The target was a BON domain-containing protein from Streptomyces.

Target sequence: MPAPNSAPRIVSRADLLKVFLRTDEELATEIRRTVVERLFPLSHEAVKVTVTEGIATLTGQVRDSHLLGMAERLTHSVEGIVQVHCQLETPTSP

Starting minibinder sequence: SNPASAFLYRYLAAAPGDTREERLALAEELLDDFEEVMGATPEERERLRRRLEAIIDDIMRRRAQ

Here is the predicted structure of the unmutated complex.
């Protein structure tokens, strides 16, 4: 039995915008805790997280290039993030 | 998953032309819908506007490459 409230509450354009009221500082803190510290526990302080108007930028150097895709994907799944610029680098091998 | 950001990027990228002005007009339609449905305060509307403008500017930068 659906709730007695309006059926259009399942998803609307206005409802989707509601998640973007989270502040940039709230979003950055969640990214640091749930993504950066979990994926890069030994080098998390070398990763800088900046969020501006819901757009996350990850910069810095990490050792494990295999985790870059996961970092980007997990960051993008944080509710209220609109886009991710993963600019993490790994040491080159010249 | 983050369906809200996927929707915003698709919606704002689908402007009839490729100009910033046309994408801003779409953003204004979203803001009007949000204010009408959710009763946004002026501060909330302005925060959302800045988020939509940032997305539009990101779309424009990517297409300029």
């Amino acid at each position: 039995m659906p709730a007695p409230n309006s059926a259009p509450r399942i998803v609307s354009r206005a409802d989707l915008l509601k998640v973007f009221l989270r502040t940039d500082e709230e979003l950055a803190t969640e990214i640091r805790r749930t993504v950066v510290e979990r994926l890069f526990p030994l080098s998390h302080e070398a990763v800088k997280v900046t969020v501006t108007e819901g757009i996350a930028t990850l910069t810095g150097q990490v050792r494990d290039s295999h985790l870059l895709g996961m970092a980007e994907r997990l960051t993008h799944s944080v509710e209220g993030i609109v886009q991710v610029h993963c600019q993490l680098e790994t040491p080159t091998s010249p | 998953s983050n369906p809200a950001s996927a929707f915003l990027y698709r919606y704002l990228a689908a402007a009839p032309g490729d100009t910033r002005e046309e994408r801003l007009a779409l953003a204004e339609e979203l803001l009007d819908d949000f204010e009408e449905v959710m009763g946004a305060t002026p501060e909330e509307r302005e925060r959302l506007r800045r988020r939509l403008e940032a997305i539009i500017d990101d779309i424009m930068r990517r297409r300029a490459q």

All structures and binding outcomes described here were predicted by computation, and none was measured.

In the first round, carrying Asp33→Glu and Ala54→Val, the binder formed a complex that was predicted to be more stable than the starting one. On the binder's second helix, Glu33 kept the salt bridge to target Arg13 and also packed against it. On the third helix, Ala54 had only grazed the target, whereas Val54 rested against target Ile55 and Gln83. Extra reach at either site could have helped, although some contacts elsewhere were lost. This variant became the parent sequence.

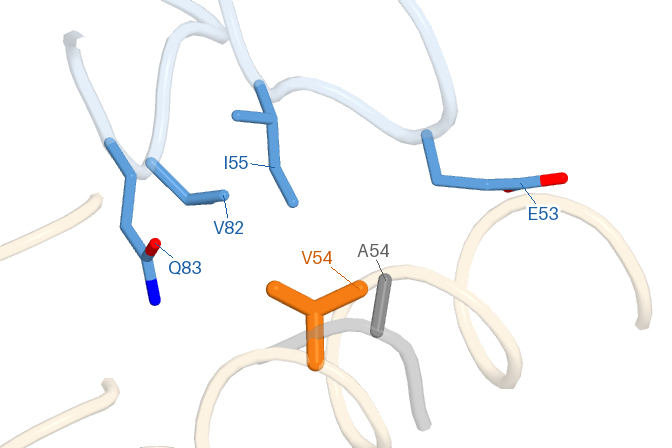
Ala54→Val beside target Glu53, Ile55, Val82 and Gln83, with the old side chain in gray, the new one in orange and target residues in blue. Each close-up shows one of several predicted models, with close polar atoms joined by dashes; the text counts only contacts that most of the models share.

Predicted affinity following Phe7→Trp and Arg50→His was about level with that of the parent sequence. Trp7, on the first helix, lay against target Arg13 and Leu16 just as phenylalanine had. His50, on the third, traded a salt bridge with target Glu53 for a hydrogen bond. Both sites seemed tolerant, and neither replacement was kept.

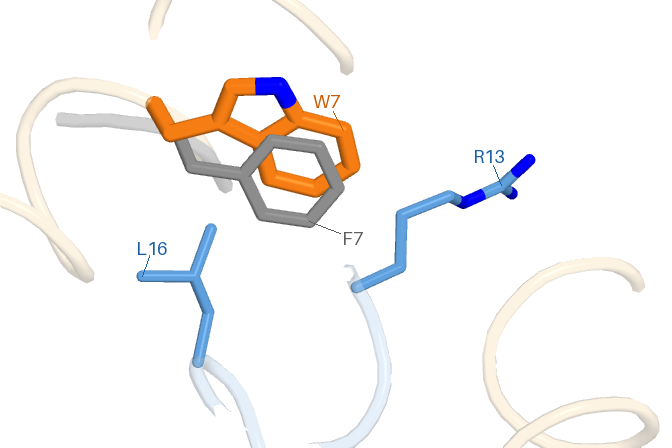
Phe7→Trp with target Arg13 and Leu16.

Making Ala4→Gly and Leu8→Ile, both in the first helix, would probably have left binding much as it was. Gly4 gave up alanine's packing on target Val19 and Phe20, while Ile8 retained Phe20 and added Leu17. The loss and gain may have offset each other, and the parent sequence stood.

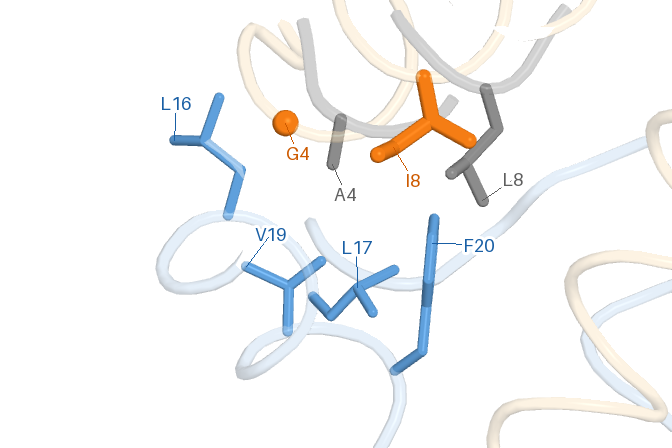
Ala4→Gly and Leu8→Ile near target Leu16, Leu17, Val19 and Phe20.

Against the target, Arg50→Tyr made for an essentially unchanged binder in the predictions and was not adopted. Tyrosine still leaned on target Glu53 but could not form arginine's salt bridge. Together with the histidine result, this suggested that a positive charge was dispensable here.

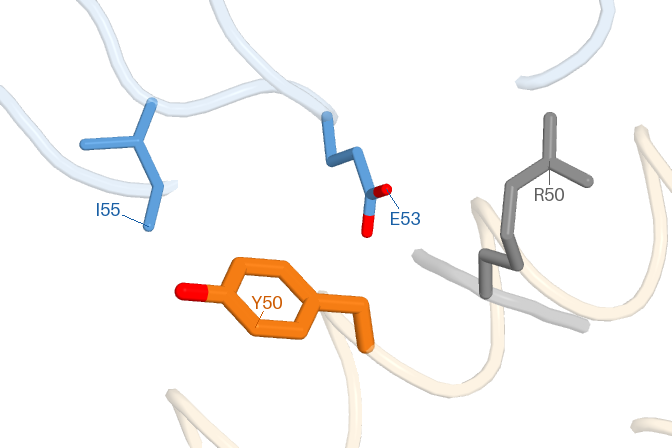
Arg50→Tyr next to target Glu53 and Ile55.

With Ile55→Gln in the binder's third helix, predicted binding fell, so isoleucine stayed. Both side chains touched target Val82, and the contacts alone did not explain the drop. A polar amide was plausibly a poorer partner for that nonpolar valine.

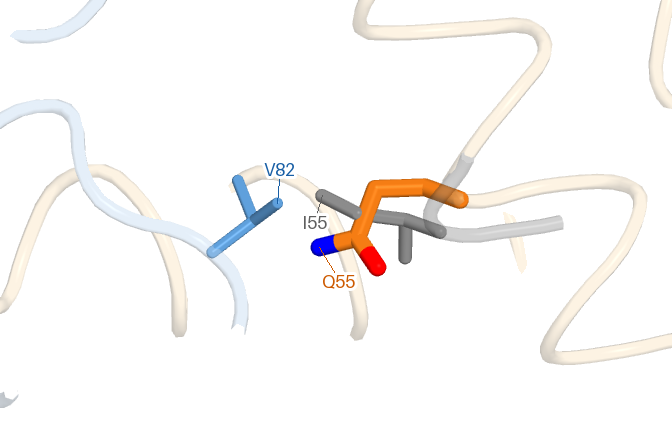
The binder's Ile55→Gln replacement with target Val82.

With Val54→Ile, the modelled association seemed to hold. Isoleucine kept the contact with target Ile55 but not the one with Gln83. The extra carbon apparently offered no advantage, and valine remained.

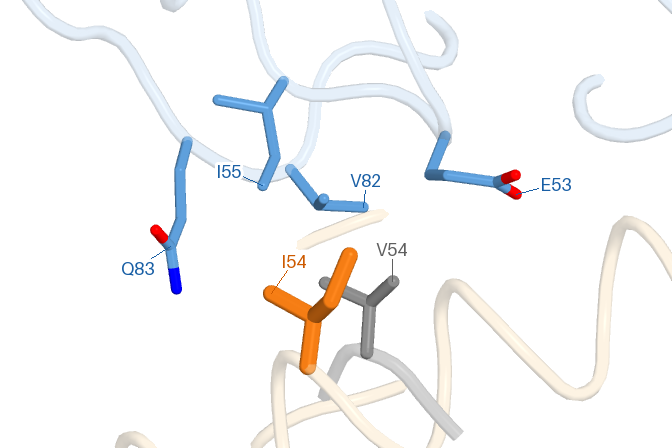
Val54→Ile among target Glu53, Ile55, Val82 and Gln83.

Carrying Leu12→Phe, the complex appeared more stable in the model than that of the parent sequence. Neither residue at this first-helix position made lasting contact with the target, so the effect was presumably indirect. Binder Phe34 and Val37 gained packing on target Ala14, and Val54 on target Val82, perhaps because the larger ring adjusted how the helices sat together. Phe12 was carried forward.

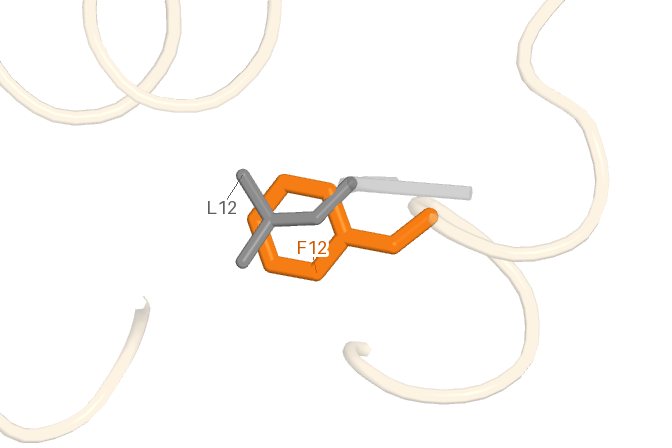
Leu12→Phe, with no target residue near enough to be drawn.

Following Arg47→Tyr and Asp58→Glu, both on the third helix, computed affinity decreased, and the pair was dropped. Tyr47 still packed on target Leu21, but its hydrogen bond went to the backbone of Arg22 instead of Leu21. Glu58 hydrogen-bonded to target Gln83, which aspartate had scarcely reached. Meanwhile, binder Arg51 lost its salt bridge to target Glu53, and binder Asn2 a backbone hydrogen bond to His76. Those losses may have outweighed the new contacts, though neither replacement could be singled out.

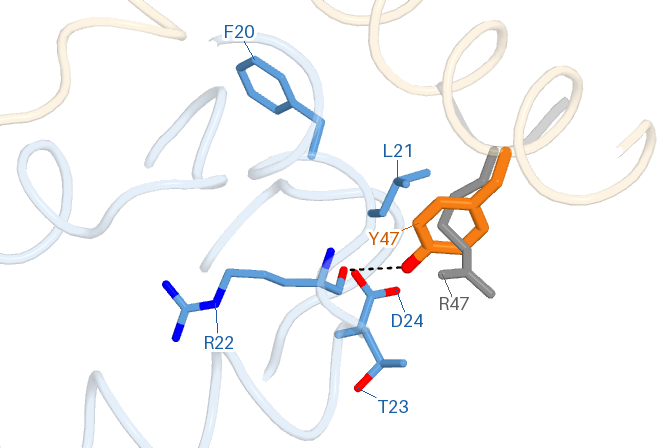
Arg47→Tyr alongside target Phe20, Leu21, Arg22, Thr23 and Asp24.

The replacement Glu33→Thr would probably have compromised binding, and it was discarded. Short, uncharged threonine lost both the salt bridge and the packing with target Arg13, and binder Leu30 also lost touch with that arginine. This pointed to a real role for an acidic side chain at position 33.

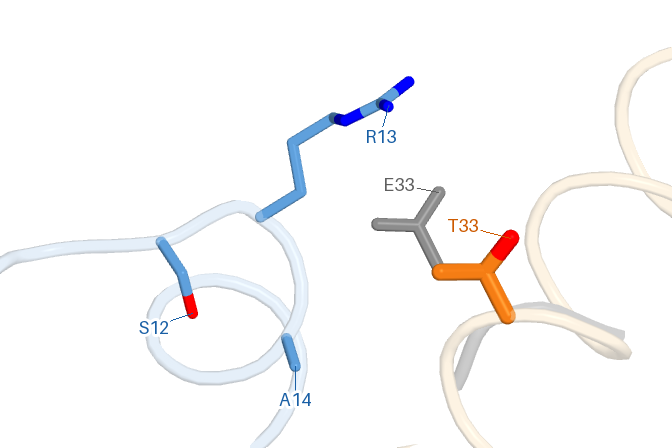
Glu33→Thr facing target Ser12, Arg13 and Ala14.

Together, Tyr11→Ile and Glu33→Ile made for a far worse predicted binder, which was also set aside. No reliable bound arrangement emerged, so new contacts could not be read. In the parent sequence, Tyr11 on the first helix had brushed target Arg13 while Glu33 paired with its charge. Removing both polar groups may have left the arginine poorly accommodated, though their separate shares were unknown.

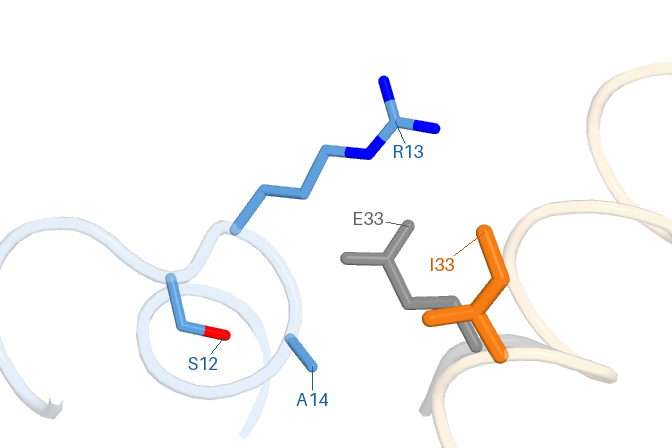
Glu33→Ile laid onto the parent's pose, with target Ser12, Arg13 and Ala14.

With Arg51→Lys in place, modelled binding fell, and arginine was retained. From the third helix, Arg51 had formed salt bridges with target Asp24 and Glu53 while packing on Phe20, Glu53 and Gly54. Lysine hydrogen-bonded to the Phe20 backbone and kept some packing, but made neither salt bridge. Charge alone seemed insufficient, probably because arginine's broad guanidinium group could span both acids.

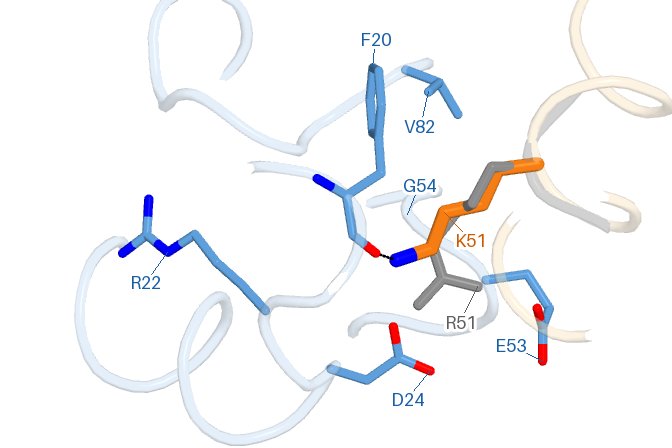
Arg51→Lys amid target Phe20, Arg22, Asp24, Glu53, Gly54 and Val82.

With Ser5→Thr, the predicted association seemed to improve. Serine, on the first helix, had made only glancing contact with the target. Threonine hydrogen-bonded to the backbone of target Ile81 and packed on Val82, suggesting that its added methyl group helped seat it against this nonpolar patch. Thr5 joined the parent sequence.

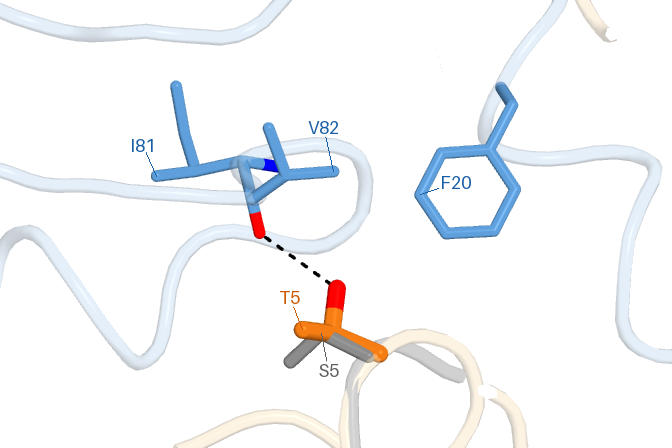
Ser5→Thr with target Phe20, Ile81 and Val82.

Carrying Pro3→Gly and Arg51→Glu, the complex was predicted to be far less stable, and the variant was rejected. The model found no trustworthy way to place the binder. Pro3, at the start of the first helix, had only skimmed target Glu79, whereas Arg51 had bridged target Asp24 and Glu53. Repulsion between those acids and Glu51 was a likely cause, although this round did not separate the replacements.

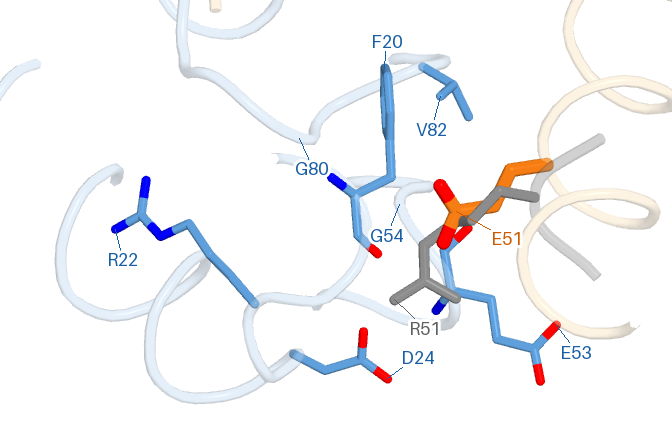
Arg51→Glu with target Phe20, Arg22, Asp24, Glu53, Gly54, Gly80 and Val82.

Relative to the parent sequence, predicted affinity decreased after Tyr9→Ile, so tyrosine stayed. On the first helix, Tyr9 had lightly touched target Val82 and Gln83, while isoleucine made no persistent contact. Binder Thr5 also lost its packing on Val82, and binder Asp58 on Gln83. The ring may have supported its neighbors more than its own slight contacts implied.

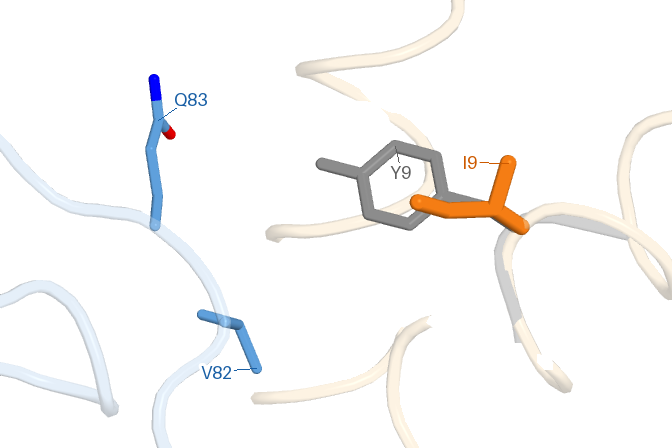
Tyr9→Ile near target Val82 and Gln83.

Had Leu48→Tyr and Arg61→His been adopted on the third helix, binding would probably have been severely compromised. Leu48 had nestled against target Leu17 and Phe20, but tyrosine contacted Leu21 instead. His61 lost arginine's faint contact with target Gln83. Farther away, binder Asn2 lost hydrogen bonds to the backbone of target Val78 and Ile81. A bulky ring might have shifted the binder, though the replacements were not tried separately. The parent sequence was kept.

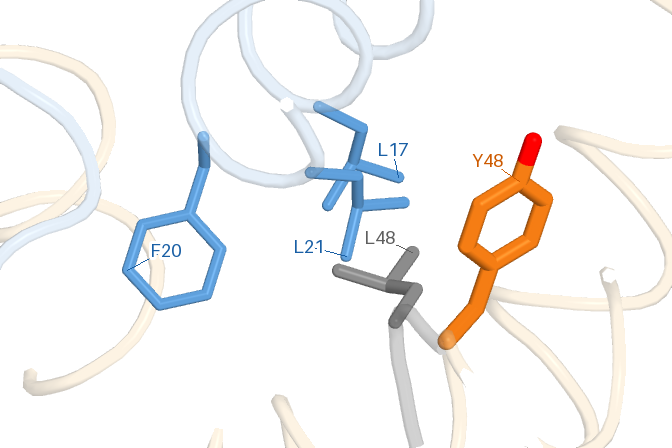
Leu48→Tyr against target Leu17, Phe20 and Leu21.

The pair Pro3→Gly and Phe7→Met made for a better binder in the predictions and was carried forward. Gly3 made no steady contact, and Met7 packed only on target Leu16, where phenylalanine had also reached Arg13 and Leu17. Binder Asn2 gained a hydrogen bond to the backbone of target Gly80, and binder Ala4 and Leu8 gained packing on Val19 and Leu16, respectively, although Thr5 lost its hydrogen bond. Added flexibility may have let the first helix resettle, but neither replacement could be credited alone.

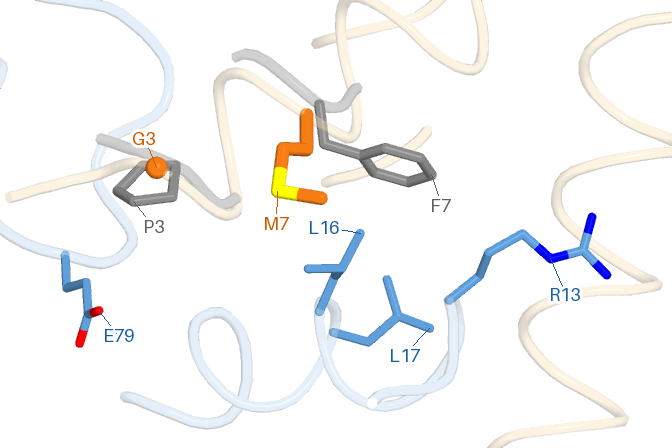
Phe7→Met and Pro3→Gly with target Arg13, Leu16, Leu17 and Glu79.

The best design overall combined Pro3→Gly, Ser5→Thr, Phe7→Met, Leu12→Phe, Asp33→Glu and Ala54→Val. It was predicted to bind far better than the starting design, with a confidently modelled interface.

Final sequence: SNGATAMLYRYFAAAPGDTREERLALAEELLDEFEEVMGATPEERERLRRRLEVIIDDIMRRRAQ

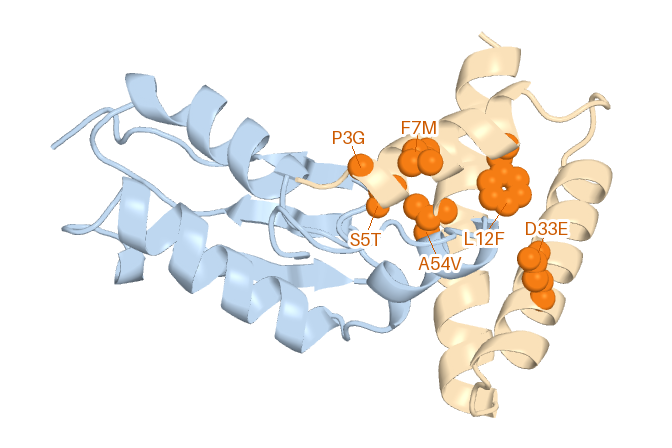
The whole final complex, with the target in pale blue, the binder in pale orange and side chains that differ from the start as orange spheres.

The predictions favored a nonpolar center flanked by well-matched charges. Binder Leu8, Leu30, Phe34, Leu48 and Leu52 covered the target's helical patch around Leu16, Leu17, Phe20 and Leu21. At one edge, an acidic residue at binder position 33 paired with target Arg13, supported by Tyr11. At another, position 51 called for arginine to engage target Asp24 and Glu53. Binder Asn2 hydrogen-bonded to the target backbone between His76 and Ile81, while nonpolar Val54 and Ile55 and aromatic Tyr9 met target Val82. Threonine at position 5 and phenylalanine at position 12 each improved predicted binding without ending up in steady contact, and positions 7 and 50 tolerated variety.

The model disfavored losing the acid at binder position 33, even a conservative lysine at 51, a polar glutamine at 55 and isoleucine in place of Tyr9. Tyrosine at 47 or 48 also warranted caution, though each was seen only alongside another replacement.